Side-chain changes in a nanobody against a bacterial cytochrome c domain-containing protein

The target is a bacterial cytochrome c domain-containing protein: MSGIQWPRVKQILDGAMERWKTEHGRDAKMRGAHEGRISWNTKEDLATSSPYDKVLIDPDKVGNGRSAETNLIRILRGPIGGYRRMPSGGPYLTREEIEEIATWIDAGMPD

The starting nanobody, numbered sequentially along its chain, is: DVQLQASGGGSVQAGGSLRLSCVASQNVFIRSLAGWYRQVPGSQRERVALIGIGGAKHAGSVEGRFTISRDNAKNSIYLQMNNLKPEDSAVYYCRAFAGADYWGQGTQVTVSS

A model of the two together, with the target as the first chain:
């Protein structure tokens, strides 16, 4: 659980985008453009993302076992209201990959 | 390292106004989810307002009375508090969150009836 750091989280997210590109035969334009403002060039980019004016990682859900309540974890696991599960159309992150990100958030999002 | 300094608290009669300020030692608010929280002794700290790229959100108990704002040129956020009530009495803390989590030391607000 402890020991997951930002570079691993970035690797998971980058990998999801590479799988998406392979499946769909084109570049994903998710960085700061599609479905609001989602970007993860840095930890700060991810932490401050607010797609569709909804905070992706609520600061009050970090470091306290409440990562599953964040919009990031929720949208990686399934749709939220009228918004499709991320990445749209799949392939989706594995359960293990999502759990790694959730663990990282619960650990306080360490570098 | 980033340091946040909150100020502007004080004593005021119910119905009055105060403006809280929080100055950061670095230009942290431009790239952060910034907010104001308050804490009454014996209770958990509660969020009063949050501001980010997507705009500002306020707790229901203060909606219409309090307004968070940001001035990036002064590395500052503010909380304008109008029509204050005794239940608003608390220590108010500012926060900047961008993965790293920074808190000010707090400023006391006391509202008398």
């Amino acid at each position: 659980m402890s020991g997951i750091q930002w570079p691993r989280v970035k690797q998971i997210l980058d990998g999801a985008m590479e799988r998406w590109k392979t499946e769909h035969g084109r570049d994903a334009k998710m960085r700061g453009a599609h479905e609001g403002r989602i970007s993860w060039n840095t930890k700060e980019d991810l932490a401050t993302s607010s797609p569709y004016d909804k905070v992706l990682i609520d600061p009050d859900k970090v470091g306290n076992g409440r990562s599953a309540e964040t919009n990031l974890i929720r949208i990686l696991r399934g749709p939220i209201g009228g918004y499709r599960r991320m990445p749209s159309g799949g392939p989706y992150l594995t359960r293990e990959e999502i759990e790694e990100i959730a663990t990282w958030i619960d650990a306080g999002m360490p570098d | 390292d980033v340091q946040l300094q909150a100020s502007g608290g004080g004593s005021v009669q119910a119905g009055g106004s105060l403006r809280l300020s929080c100055v950061a030692s670095q230009n942290v608010f431009i790239r952060s989810l910034a907010g104001w929280y308050r804490q009454v002794p014996g209770s958990q700290r509660e969020r009063v307002a949050l501001i980010g790229i997507g705009g500002a959100k306020h707790a229901g108990s203060v909606e219409g009375r309090f307004t968070i704002s940001r001035d990036n040129a002064k590395n500052s956020i503010y909380l304008q508090m109008n029509n204050l009530k005794p239940e608003d009495s608390a220590v108010y803390y500012c926060r900047a969150f961008a993965g790293a989590d920074y808190w000010g030391q707090g400023t006391q607000v006391t509202v008398s009836s």

All structures, and all effects of a change on binding, are computed rather than measured.

The first mutant carries R95I in the binder's CDR3, and is predicted to weaken binding greatly. In the parent sequence, Arg95 forms a salt bridge with target Asp60, lies against target Pro59 and donates a hydrogen bond to that proline's backbone. Isoleucine offers neither a charge nor a side-chain donor, which probably explains why the mutant cannot be placed reliably on the target. Arg95 is kept.

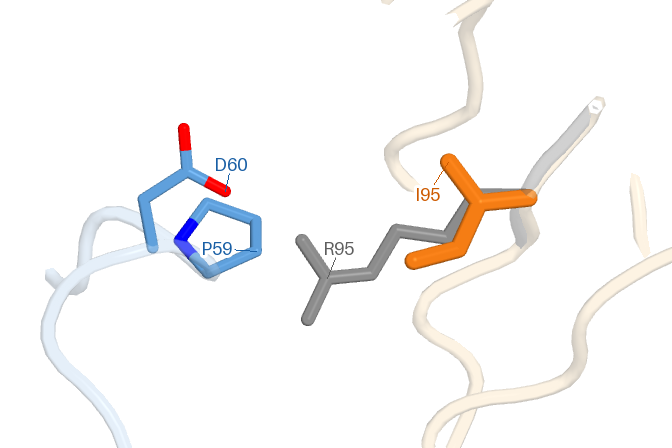
R95I overlaid on the parent pose near target Pro59 and Asp60, with the old side chain gray, the new one orange and target residues blue. The close-ups each come from a single predicted structure, whose polar contacts are dashed; the discussion ignores those that don't recur across predictions.

Combining S32N in CDR1, G54K in CDR2 and A100D in CDR3 has a strongly negative predicted effect. The original residues only graze the target: Ser32 at Thr48, Gly54 at Arg37, Ser50 and Asp53, and Ala100 at Lys43. Such light contacts do not explain why no convincing complex emerges, and all three changes are dropped.

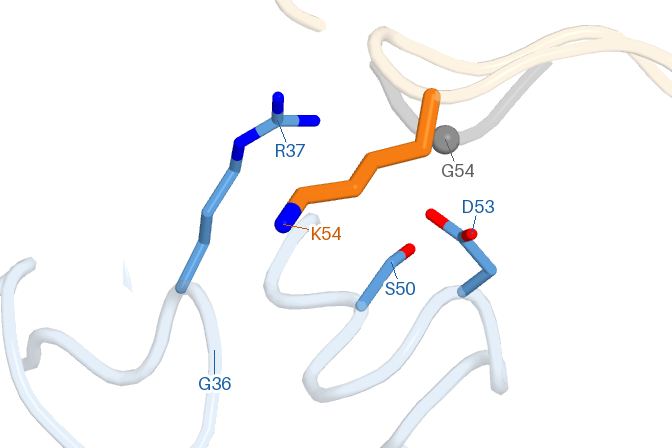
G54K overlaid on the parent pose, with target Gly36, Arg37, Ser50 and Asp53.

With L33F, G54R and F97V, the modelled interface deteriorates sharply, leaving no dependable binding mode. In the parent, Leu33 of CDR1 rests on target Thr48 and Pro59, while Phe97 of CDR3 covers target Pro59, Val62 and Met109. Enlarging one side chain and shrinking the other may spoil the fit around the proline, although the arginine could also contribute. The parent stands.

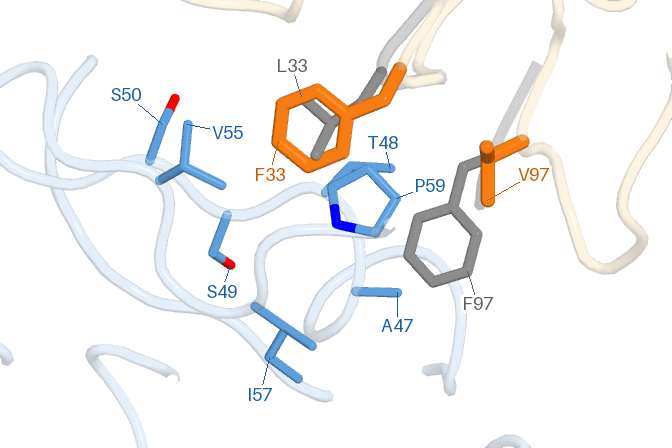
L33F and F97V among target residues including Thr48, Val55 and Pro59.

A mutant bearing S32Y, L33R and R95H is expected to reduce affinity severely. Histidine is shorter than arginine and mostly uncharged, so it is unlikely to preserve the salt bridge to target Asp60, and Arg33 brings a charge to where leucine met target Thr48 and Pro59. No credible complex is found, and the changes are discarded with their separate effects unknown.

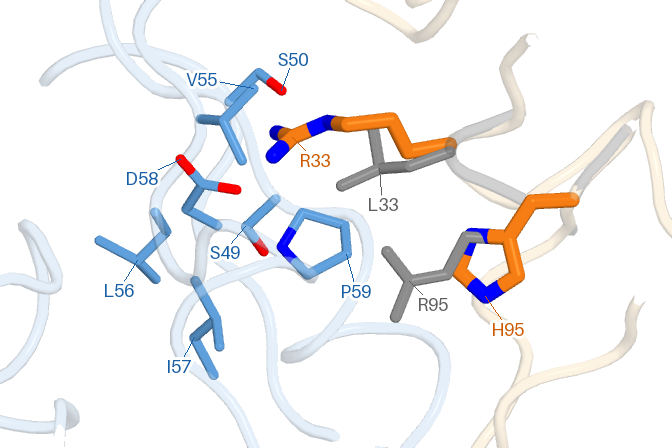
L33R and R95H overlaid on the parent pose, near target residues including Val55, Asp58 and Pro59.

The single change A100Y leaves predicted binding about the same. Binder Ala100 just brushes target Lys43, and in this sequence the tyrosine finds no lasting partner. The position apparently has room for a large ring, but nothing is gained and the parent keeps alanine.

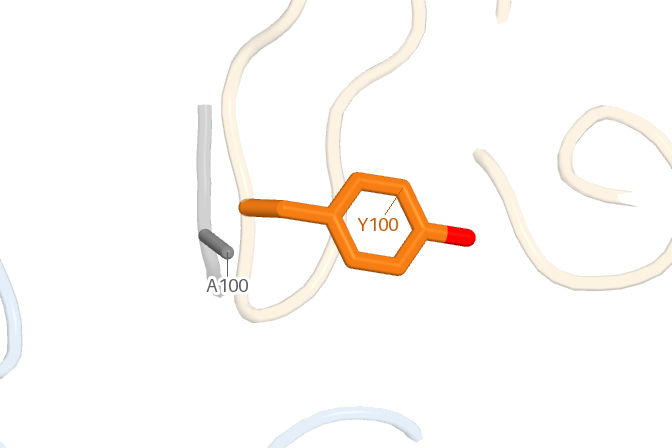
A100Y, with no target residue near enough to be drawn.

The change L33H, in CDR1, is predicted to strengthen binding. His33 preserves leucine's contacts with target Thr48 and Pro59, extends to target Val55, and forms a hydrogen bond with the backbone of target Ala47. Binder Arg47, in the framework, also settles against target Asp60. The likely advantage is that a histidine ring can lie against nonpolar groups while satisfying a polar backbone atom, which leucine cannot do. This mutant becomes the parent sequence.

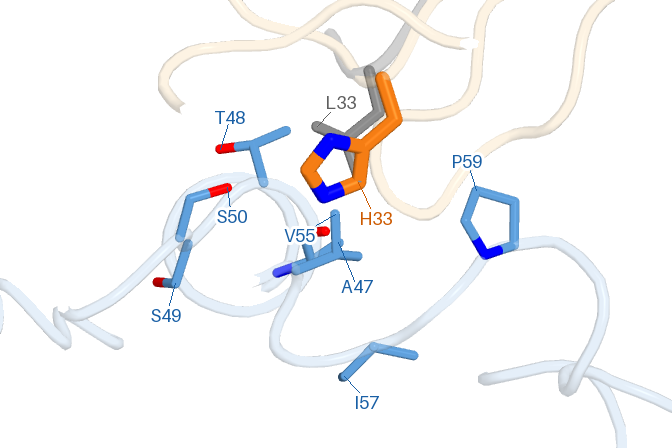
L33H with target residues including Ala47, Thr48, Val55 and Pro59.

Introducing H33I, F97L and G99S gives a mutant that underperforms badly in silico, with no well-defined position on the target. Isoleucine cannot make histidine's hydrogen bond to target Ala47, and leucine offers less surface than Phe97 to target Pro59, Val62 and Met109. Serine adds a side chain where Gly99 of CDR3 skims target Lys43, Ala47, Gly108 and Met109. Any of these could matter, and none is retained.

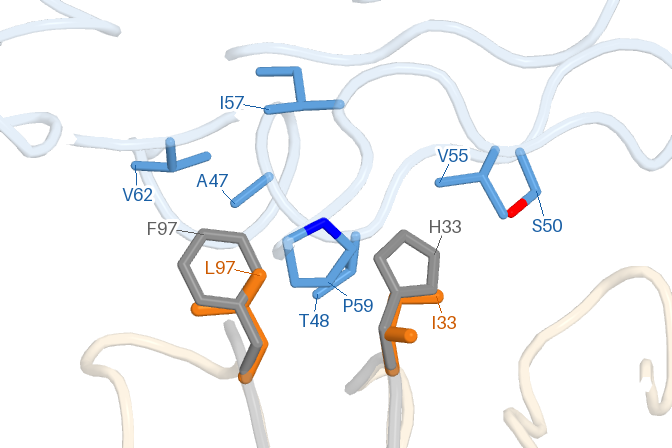
H33I and F97L overlaid on the parent pose, with target residues including Ala47, Pro59 and Val62.

For R95Y, the predicted effect is large and negative. Tyrosine can donate a hydrogen bond, but it has no positive charge for target Asp60, and its rigid ring probably cannot follow arginine's path to the backbone of target Pro59. The model yields no trustworthy complex, so arginine stays.

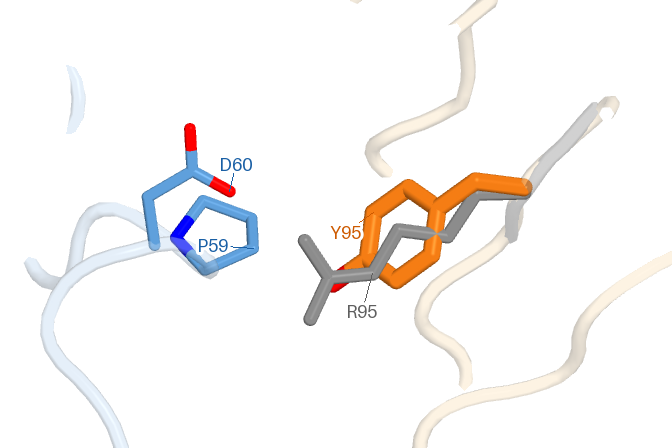
R95Y overlaid on the parent pose beside target Pro59 and Asp60.

Three CDR3 changes, R95D, A98V and G99D, are together expected to reduce affinity greatly. Asp95 would face target Asp60 with a like charge, turning attraction into repulsion. Val98 and Asp99 add bulk where the parent makes only glancing contact, in Ala98's case with target Glu44, Ala47 and Thr48. The charge reversal is a plausible, though unisolated, reason that no clear binding mode remains. The parent is unchanged.

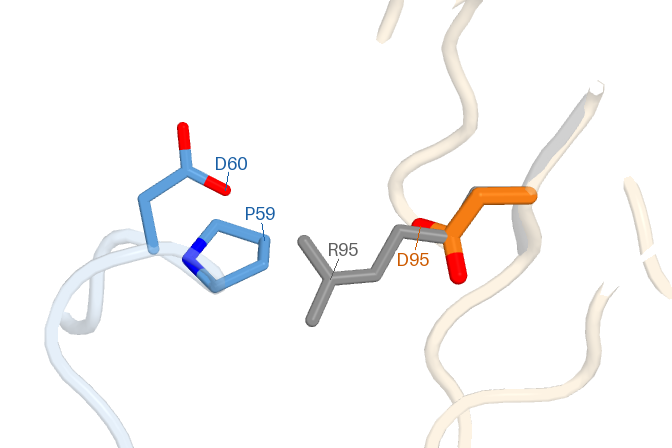
R95D overlaid on the parent pose, with target Pro59 and Asp60.

With A98N, the modelled interface improves. Where alanine scarcely reaches the target in the parent, Asn98 lies against target Glu44, and the backbone of neighbouring binder Gly99 gains a hydrogen bond to target Lys43. A somewhat longer, polar side chain seems to suit this charged stretch of helix, and may help position the loop. Asn98 joins His33 in the parent sequence.

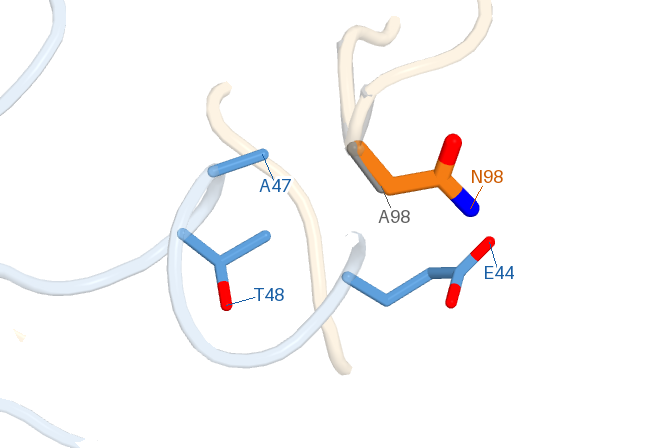
A98N beside target Glu44, Ala47 and Thr48.

The combination of S32L, R95W and G99V is predicted to weaken binding markedly, and its placement on the target is uncertain. Tryptophan cannot form the salt bridge to target Asp60, while a branched valine may disturb the loop shape that lets the Gly99 backbone bond to target Lys43. Their effects cannot be separated from that of Leu32, and the set is rejected.

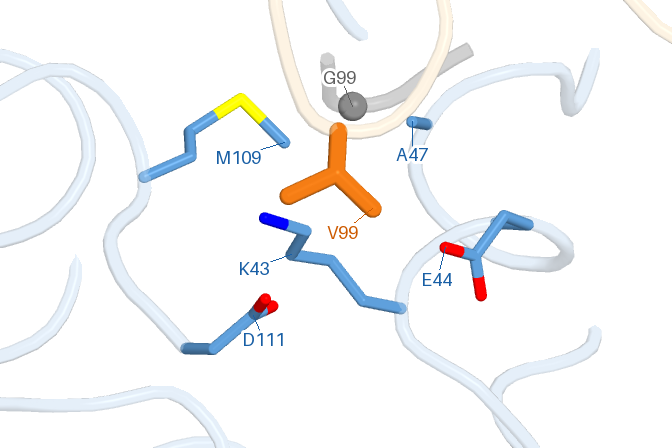
G99V overlaid on the parent pose, with target Lys43, Glu44, Ala47, Met109 and Asp111.

A mutant with S32G, L50V and F97Y underperforms by a wide margin in silico. Tyr97 still meets target Pro59 but loses Val62 and Met109, perhaps because its hydroxyl suits that nonpolar patch poorly. Gly32 remains close to target Thr48, while Val50 in CDR2 gives up leucine's faint contact with target Val55 and Pro59. Elsewhere, binder His33 loses its packing against target Thr48, and binder Lys57 its hydrogen bond to the backbone of target Asp53. A new hydrogen bond from binder Arg31 to target Thr48 evidently does not compensate, and the parent is kept.

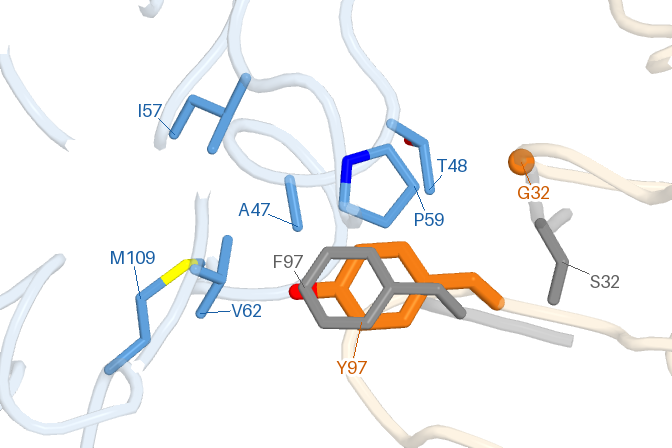
F97Y and S32G with target residues including Thr48, Pro59, Val62 and Met109.

Together, I53K and K57T in CDR2 and A100Y in CDR3 are expected to enhance affinity. Ala100 has no steady partner in the parent, whereas Tyr100 lies against target Lys43 and Asp111 and hydrogen-bonds to the aspartate. Binder Lys53 grazes target Thr48, as isoleucine does, and also Ser50. Binder Thr57 gives up lysine's bond to the backbone of target Asp53, and binder Arg31 loses a salt bridge with target Asp45.

The tyrosine is the most visible gain, yet A100Y alone was neutral in the starting sequence. Its contacts may depend on the CDR2 changes or on His33 and Asn98, so the credit belongs to the group. All three changes enter the parent sequence.

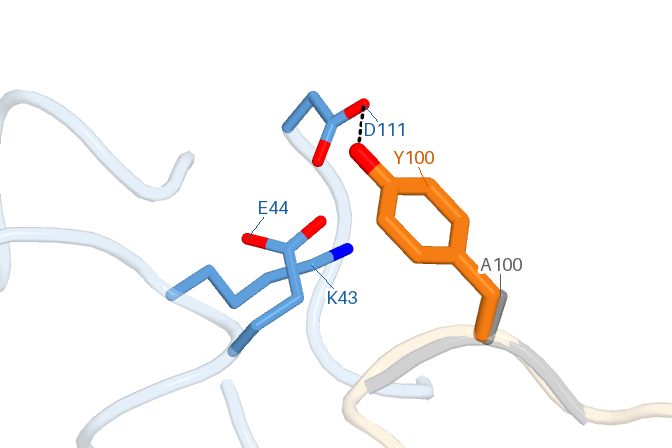
A100Y with target Lys43, Glu44 and Asp111.

The predicted effect of R95K is strongly negative. Lysine keeps the positive charge, yet no reliable complex results. Charge alone therefore seems insufficient: arginine's longer side chain ends in a flat group with several donors, able to engage target Asp60 and the Pro59 backbone at once. Arg95 remains.

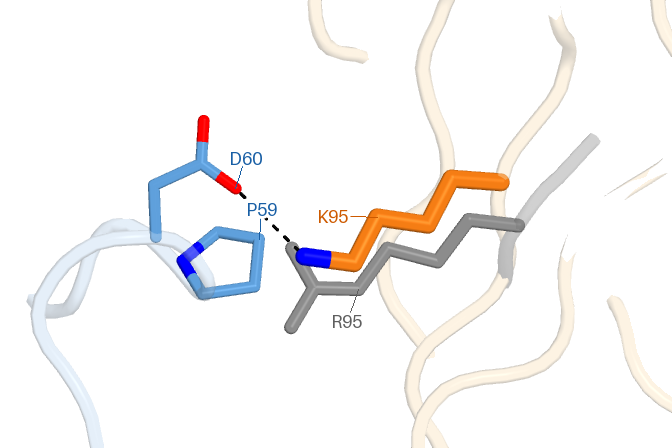
R95K beside target Pro59 and Asp60.

On its own, F97L is predicted to weaken binding greatly. Leucine is hydrophobic, but lacks the broad ring that Phe97 lays across target Pro59, Val62 and Met109, and the mutant finds no settled position. The patch appears to select for size and shape as well as nonpolar character, and phenylalanine is retained.

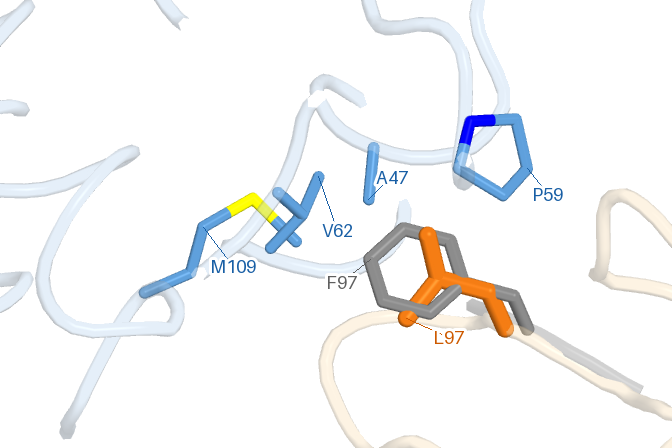
F97L with target Ala47, Pro59, Val62 and Met109.

With F97V, the modelled interface deteriorates substantially. Val97 reaches target Pro59 but not Val62 or Met109, and binder Arg95 loses both its packing and its hydrogen bond at Pro59. Although binder Leu50 now rests on that proline, the result suggests that a large residue at position 97 is needed to span the patch. The change is dropped.

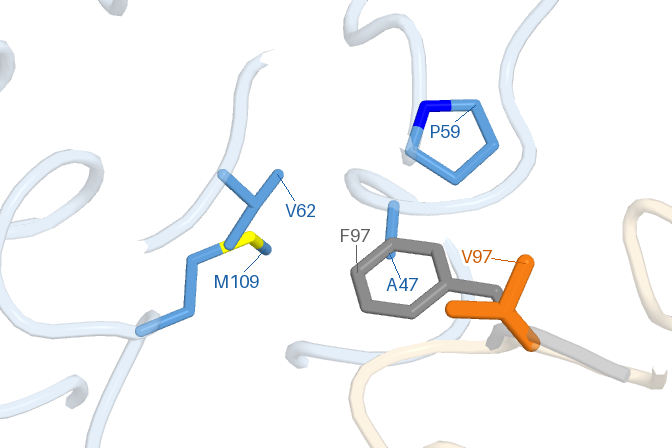
F97V with target Ala47, Pro59, Val62 and Met109.

The F97W mutant performs about as well as its parent in silico. Tryptophan keeps the contacts with target Pro59, Val62 and Met109 and adds target Ala47 and Ile57, but binder Arg95 loses its hydrogen bond to the Pro59 backbone. The extra packing and the lost bond may roughly cancel. The parent keeps Phe97.

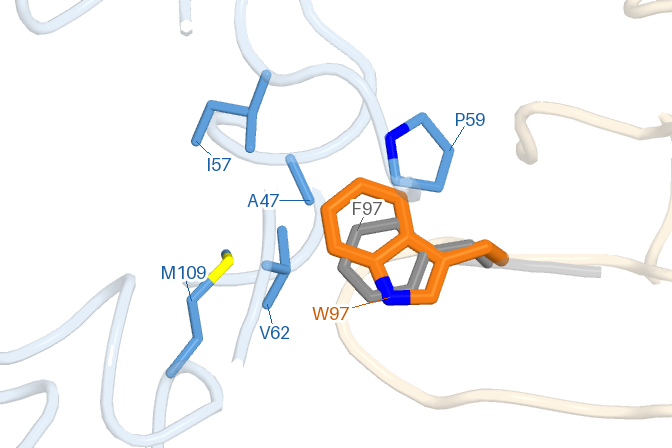
F97W with target Ala47, Ile57, Pro59, Val62 and Met109.

Making H33T, G54Y and F97Y together is expected to reduce affinity sharply. Thr33 touches target Pro59 but lacks histidine's hydrogen bond to Ala47 and its contacts with Thr48 and Val55. Tyr97 holds target Pro59 and Val62 but again misses Met109. Tyr54 gains a contact with target Ser50, apparently too little to offset these losses, and the mutant is set aside.

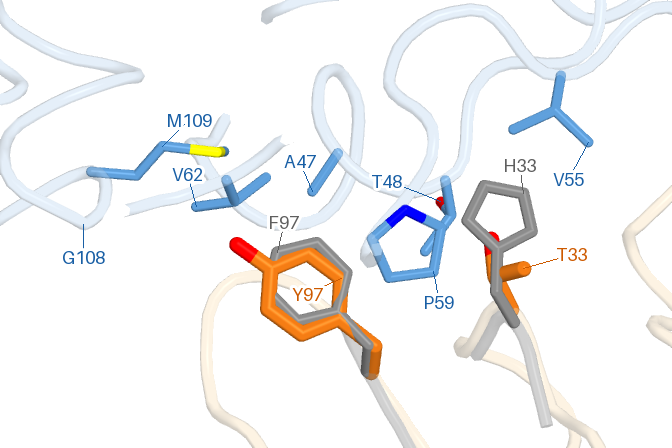
F97Y and H33T with target residues including Ala47, Pro59, Val62 and Met109.

The changes G54D, F97L and N98G have a large negative predicted effect, leaving no dependable complex. F97L, already damaging alone, may be sufficient explanation. In addition, Gly98 removes the side chain that meets target Glu44, and Asp54 puts a negative charge near target Asp53. None is carried forward.

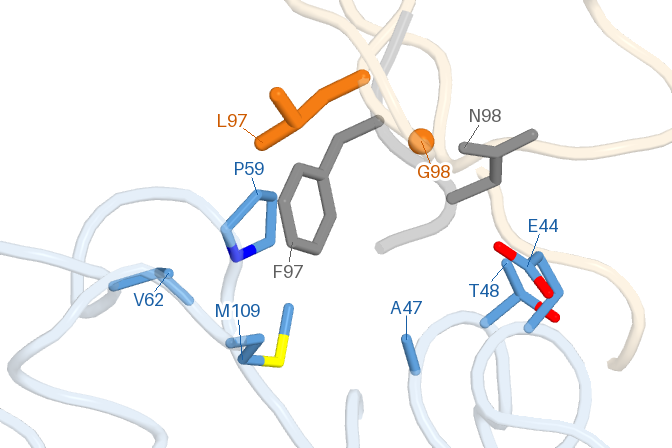
F97L and N98G with target residues including Glu44, Pro59, Val62 and Met109.

The best design overall carries L33H, I53K, K57T, A98N and A100Y. It far outperforms the starting nanobody in silico, and its interface is modelled with confidence.

Its sequence is: DVQLQASGGGSVQAGGSLRLSCVASQNVFIRSHAGWYRQVPGSQRERVALIGKGGATHAGSVEGRFTISRDNAKNSIYLQMNNLKPEDSAVYYCRAFNGYDYWGQGTQVTVSS

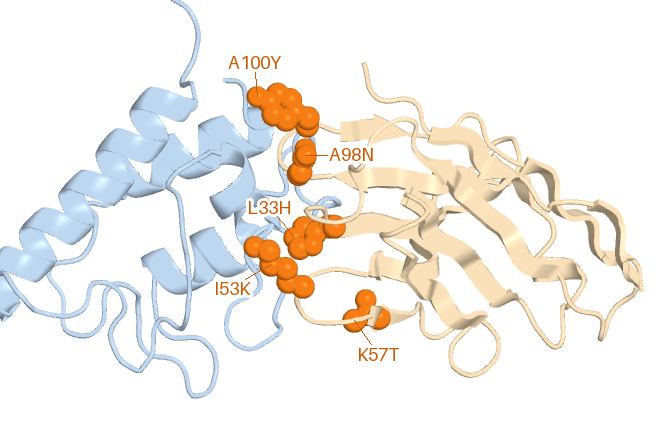
The final complex, with the target pale blue, the binder pale orange and side chains that differ from the start as orange spheres.

The predictions favor a binder built around target Pro59 and Asp60. Binder Arg95 engages both, and no replacement tried is tolerated, even lysine. Framework Tyr37 and Arg47 also hold target Asp60, with Arg47 pairing with Asp58 as well, though neither was varied. Binder position 97 calls for a large aromatic ring over target Pro59, Val62 and Met109, either phenylalanine or tryptophan. At position 33, histidine is preferred to leucine, probably because it combines packing with a hydrogen bond to the backbone of target Ala47.

Further along CDR3, the models favor asparagine at 98 against target Glu44, and retain glycine at 99, whose backbone bonds to target Lys43. Tyrosine at 100 reaches target Lys43 and Asp111, but only in the company of the other retained changes. The clearest things to avoid are replacing Arg95 and putting a smaller aliphatic residue at 97. Tyrosine at 97 and changes at binder positions 32, 54 and 99 also warrant caution, although they were seen only in combinations with poor predicted binding and were never tested alone.